Q: What are the two sequences?

The target, an IS110-like transposase N-terminal domain-containing protein from Enterobacteriaceae, is: MSVSNQRCAGIDVSKSTLDIAISNIAQSFTVPNEDGGFIQILKELKRNETQLILMEASGGLESGVAGYLQSEGFNVVVINPRQARDFARAMGYLDKTDQI

The starting antibody Fv is: VH: QVQLQQSDAELVKPGASVKISCKASGYNFTLDQMHWAKQKPEQGLEWIGYILPLNDETKYNEKFKGKATLTADKSSSTAYMQLNSLTSEDSAVYFCKRAPIDHWGQGTTLTVSS VL: DIQMTQSPASLSVSVGETVTITCRASENIKYHLAWYQQKQGKSPQLLVYAASVLADGVPSRFSGSGSGTQYSLKINSLQSEDFGSYYCQHLYTLPLTFGGGTRLEIK

Where do they meet?

A: The light chain lies against target helix residues I39, L42, K43, K46, Y68, S71 and E72, while the heavy chain reaches target loop residues E49, Q51, G73 and F74. Numbering runs sequentially along each chain. All structures and effects on binding are a model's presumably reasonable predictions, not measurements.

Q: What does the replacement light A50->T do in CDR-L2?

A: It is predicted to be harmless. Alanine rests on target I39 and threonine on target L42, apparently an even trade. The starting design remains the reference, our best so far.

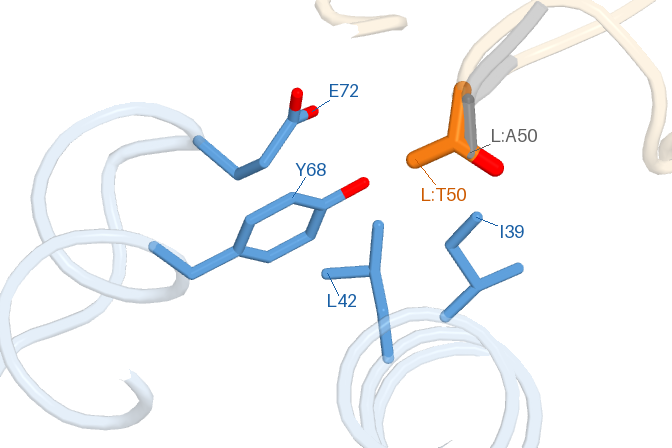
Light A50->T, old side chain gray and new orange, with target I39, L42, Y68 and E72 in blue. Only one of the repeated predictions is pictured each time, with dashes for its possible hydrogen bonds; only those that persist from model to model count as bonds in the text.

Q: How about heavy D32->N in CDR-H1, heavy P100->K in CDR-H3 and light Y49->W in the framework?

A: That combination is predicted to be very harmful. In the reference, heavy D32 hydrogen-bonds to target Q51, heavy P100 sits against target G73 and F74, and light Y49 covers target L42, K43 and K46. The mutant cannot be placed reliably, so its contacts offer no explanation.

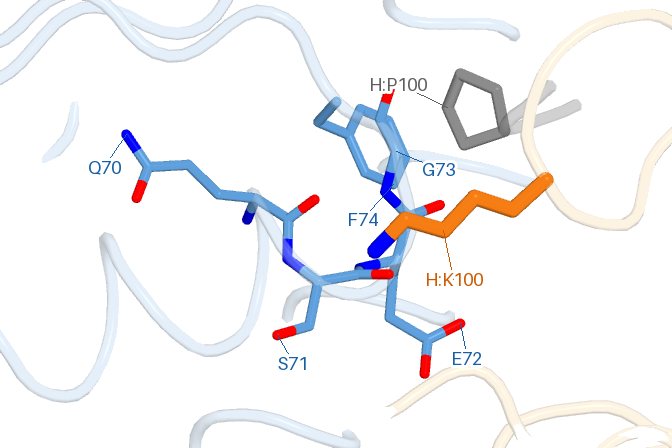
Heavy P100->K overlaid on the reference pose, with target Q70 through F74.

Q: And heavy N28->Q in CDR-H1 with heavy P100->L?

A: Also very harmful in the prediction, again with an uncertain pose. Heavy N28 normally hydrogen-bonds to target Q6 and Q51. Both mutants remove the proline, whose rigidity may shape CDR-H3, but neither isolates it.

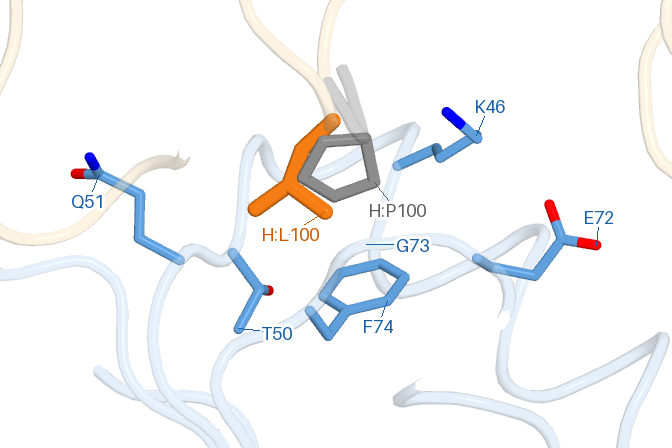
Heavy P100->L with target K46, G73 and F74.

Q: What about heavy I101->Q in CDR-H3 with light L91->S in CDR-L3?

A: The pair is predicted to be helpful and enters the reference. Glutamine keeps isoleucine's contact with target E49, while serine hydrogen-bonds to target E72, where leucine only packed. Polar side chains plausibly suit these acidic neighbors, though either replacement could be responsible.

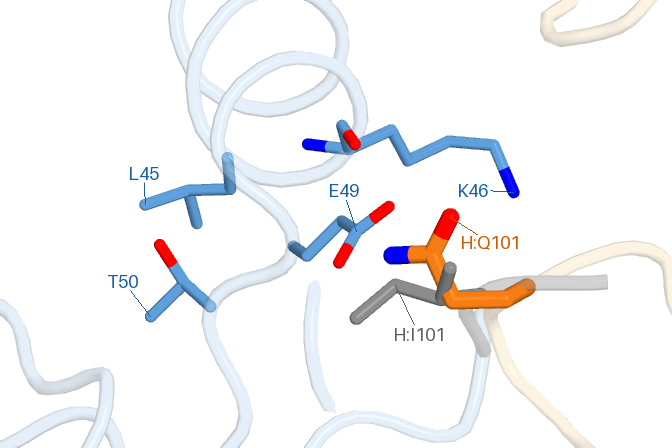
Heavy I101->Q with target K46 and E49.

Q: Suppose that position changes again, heavy Q101->E?

A: This is predicted to be harmful, so glutamine stays. Glutamate only grazes target K46 and E49, probably because E49 repels its negative charge.

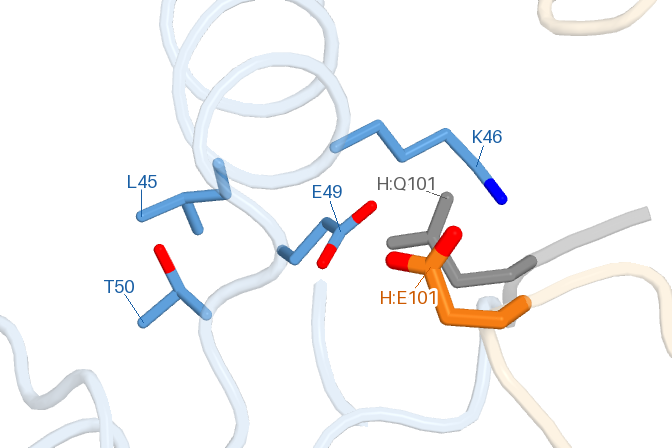
Heavy Q101->E with target K46 and E49.

Q: How do heavy L31->V in CDR-H1 and light H32->L in CDR-L1 fare?

A: They are predicted to be harmful. Valine still meets target Q51. Light L32 retains packing against target Y68 and E72 but cannot make histidine's hydrogen bond to E72, a likely though unisolated cause.

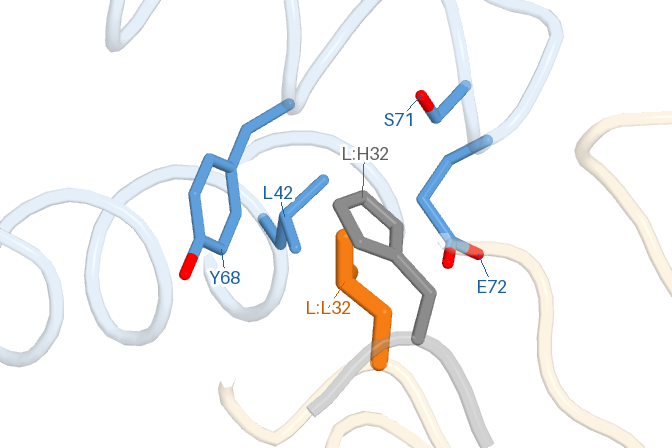
Light H32->L with target Y68, S71 and E72.

Q: What of heavy Y27->E, light Y31->N and light Y92->F, in CDR-H1, CDR-L1 and CDR-L3?

A: Together they are predicted to be very harmful. Heavy 27 loses its faint touch on target Q51, light 31 largely leaves target I39, and light 92 loses its backbone hydrogen bond to target S71. New packing of heavy N28 against target Q51 apparently cannot compensate.

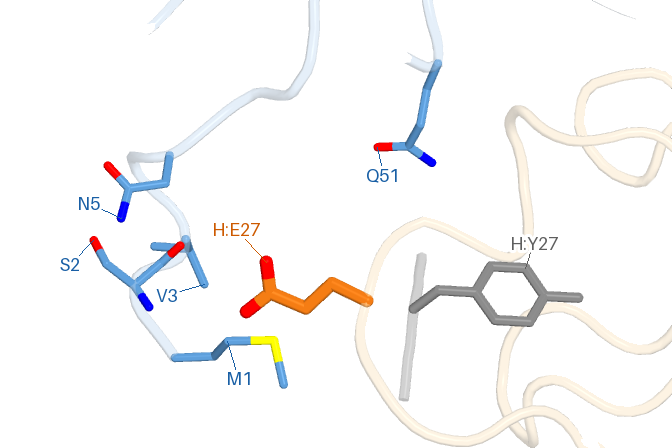
Heavy Y27->E with target V3, N5 and Q51.

Q: And heavy D32->S with light Y31->L and light Y49->F?

A: The prediction is harmful. Serine keeps the hydrogen bond to target Q51 but loses the packing, leucine scarcely reaches target I39, and phenylalanine preserves tyrosine's contacts. The losses seem to outweigh a new salt bridge from heavy R98 to target E49 and a hydrogen bond from heavy Q101 to the target T50 backbone.

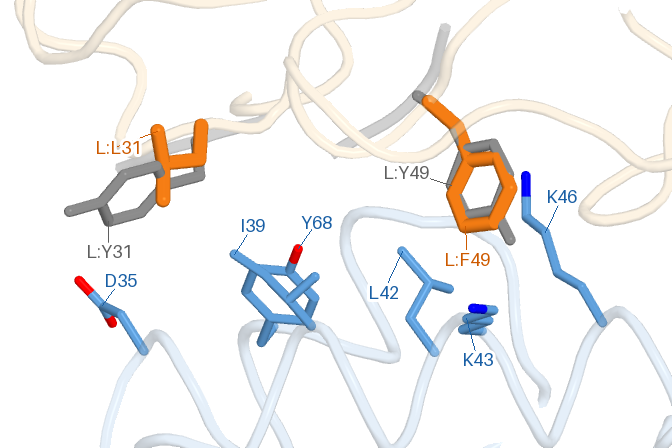
Light Y49->F and Y31->L with target I39, L42, K43 and K46.

Q: What does light K30->F do in CDR-L1?

A: It is predicted to be harmful. Lysine brushes target D35 and Y68, phenylalanine only Y68. Attraction to D35 may be lost, but such faint contacts explain little.

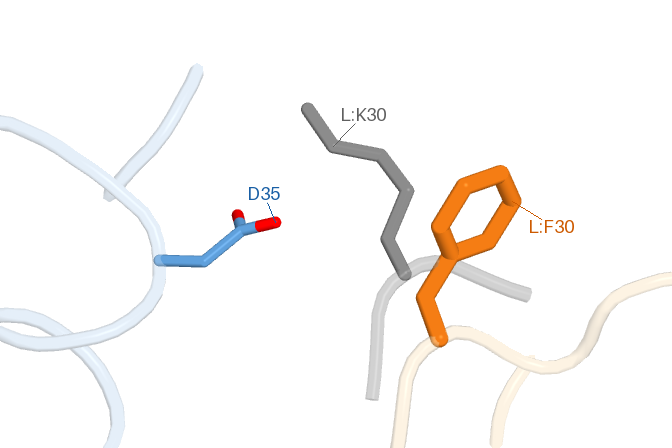
Light K30->F with target D35.

Q: And light Y49->S alone?

A: Harmful too, by prediction. The ring spans target L42, K43 and K46, whereas serine hardly reaches K46. The leucine and the lysines' hydrocarbon stems seem to need a broad partner.

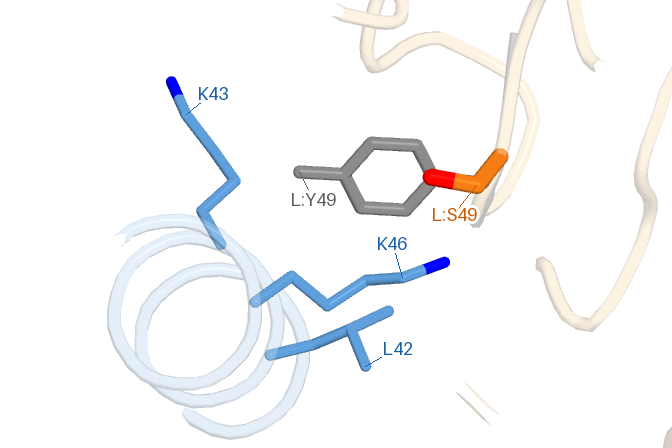
Light Y49->S with target L42, K43 and K46.

Q: What about light Y92->V?

A: Valine is predicted to be helpful and joins the reference. It trades the backbone hydrogen bond to target S71 for packing against target Y68. Elsewhere, heavy Q33 gains hydrogen bonds to the target backbone at Q70 and F74, and heavy Y50 gains one to target Q70. The compact side chain may let both chains settle better.

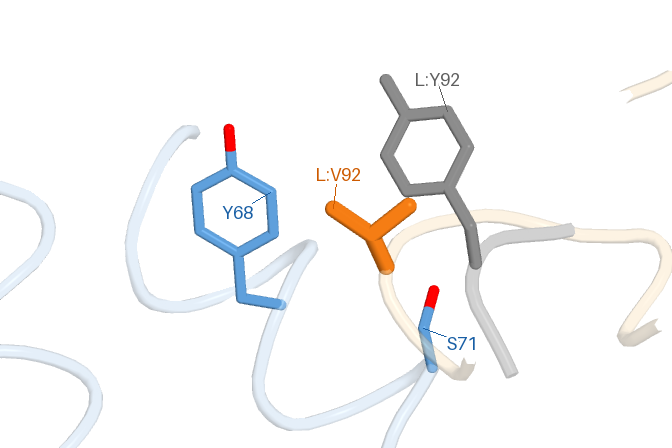
Light Y92->V with target Y68 and S71.

Q: What happens with heavy N28->V, T30->V and Q33->Y, all in CDR-H1?

A: They are predicted to be helpful, making this mutant the reference. Heavy V28 keeps the backbone hydrogen bond to target Q51 and adds packing against target V3. Heavy V30 just reaches target Y93, where threonine had no steady partner. Heavy Y33 exchanges glutamine's hydrogen bonds for packing against target F74 and N75.

The pose shifts, bringing heavy Y27 onto target Q51 and heavy L31 onto target L52. Heavy Y50, A99 and Q101 lose contacts, and heavy R98 approaches the similarly charged target R7. Added nonpolar contact may explain the net gain, but no single replacement can claim it.

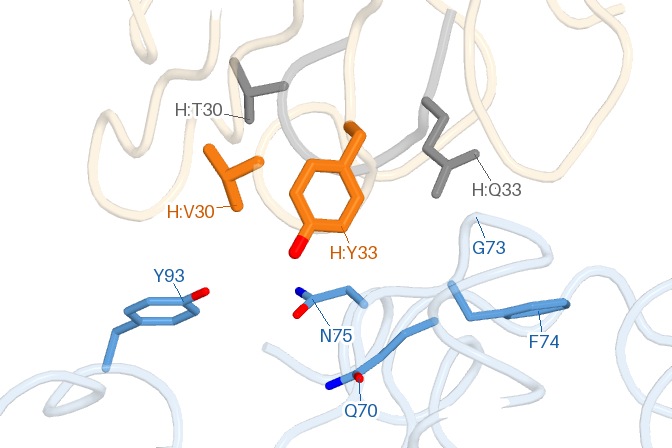
Heavy Q33->Y and T30->V with target F74, N75 and Y93.

Q: How about heavy V28->I with heavy L54->V in CDR-H2?

A: These are predicted to be harmless, leaving the reference unchanged. Isoleucine leans on target R7 instead of V3 and keeps the backbone bond to target Q51. Heavy 54 has no stable target contact either way.

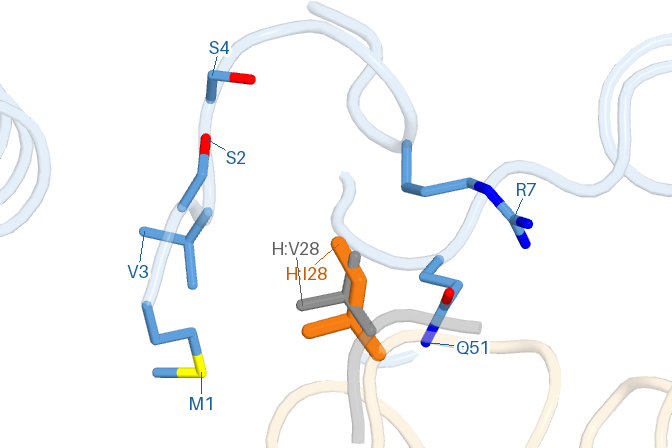
Heavy V28->I with target V3, R7 and Q51.

Q: And heavy Y33->T with light V53->K in CDR-L2?

A: That pair is predicted to be very harmful. Threonine swaps the ring's packing for a hydrogen bond to the target G73 backbone. Lysine gives up most of valine's contact with target I39 and K43, perhaps repelled by K43. The pose moves, and despite some new packing elsewhere, heavy Y27 leaves target Q51 and heavy L31 leaves target L52 and N75. Either replacement could drive this.

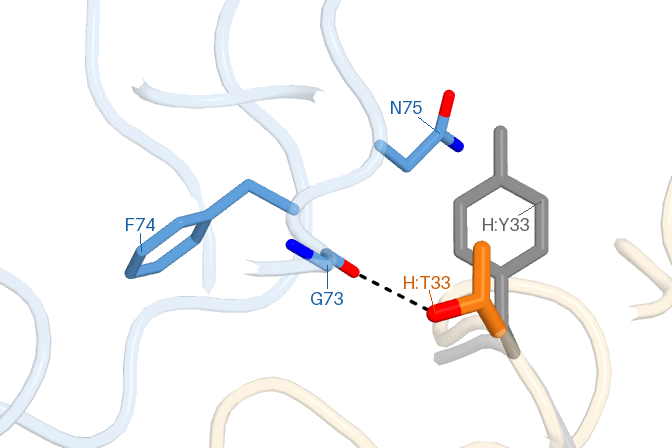
Heavy Y33->T with target G73, F74 and N75.

Q: What does heavy G26->F do in CDR-H1?

A: It is predicted to be harmless, and glycine stays. The backbone hydrogen bond to target R7 dwindles to a glancing contact, suggesting that bond matters little.

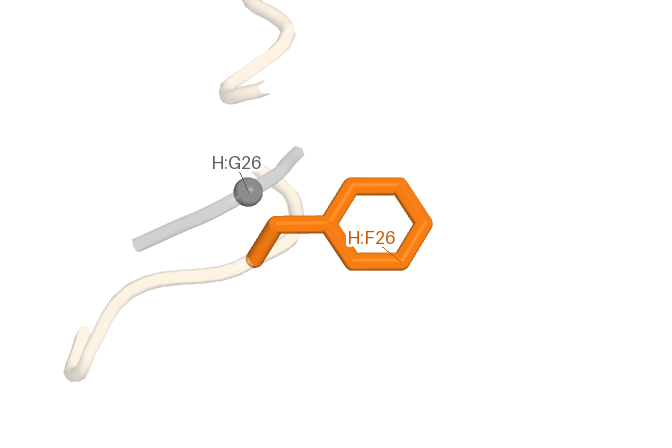
Heavy G26->F, with no target residue close enough to draw.

Q: Which design is best overall?

A: The one carrying heavy N28->V, T30->V, Q33->Y and I101->Q with light L91->S and Y92->V. It is predicted to be far better than the start, with a confidently modelled interface: VH: QVQLQQSDAELVKPGASVKISCKASGYVFVLDYMHWAKQKPEQGLEWIGYILPLNDETKYNEKFKGKATLTADKSSSTAYMQLNSLTSEDSAVYFCKRAPQDHWGQGTTLTVSS VL: DIQMTQSPASLSVSVGETVTITCRASENIKYHLAWYQQKQGKSPQLLVYAASVLADGVPSRFSGSGSGTQYSLKINSLQSEDFGSYYCQHSVTLPLTFGGGTRLEIK

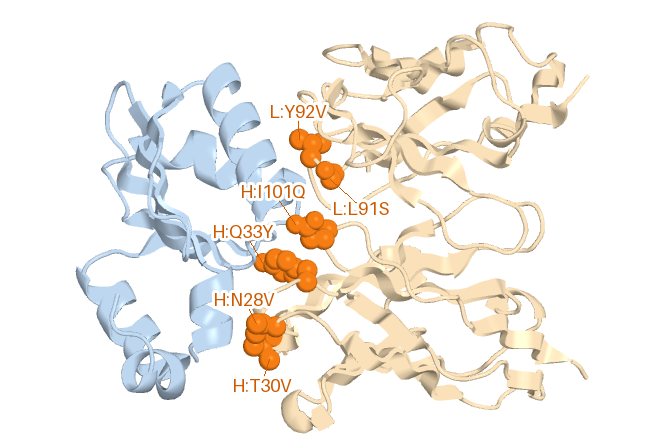
The final complex, target pale blue and binder pale orange, with side chains that differ from the start as orange spheres.

Q: What does this target want from a binder?

A: On the light chain, the predictions favor an aromatic ring at 49 against target L42 and K46, a compact valine at 92, and lysine over phenylalanine at 30. At heavy 101 they prefer neutral glutamine to an acid.

Less certainly, since these changed in groups, they favor hydrogen-bonding side chains at light 32 and 91 near target S71 and E72, and aspartate at heavy 32 for target Q51. The same goes for proline at heavy 100 and tyrosine at heavy 33 around target F74, and branched nonpolar residues at heavy 28 and light 53. They argue against shrinking light Y49 or putting negative charge beside target E49, and tentatively against replacing heavy P100 or light Y31.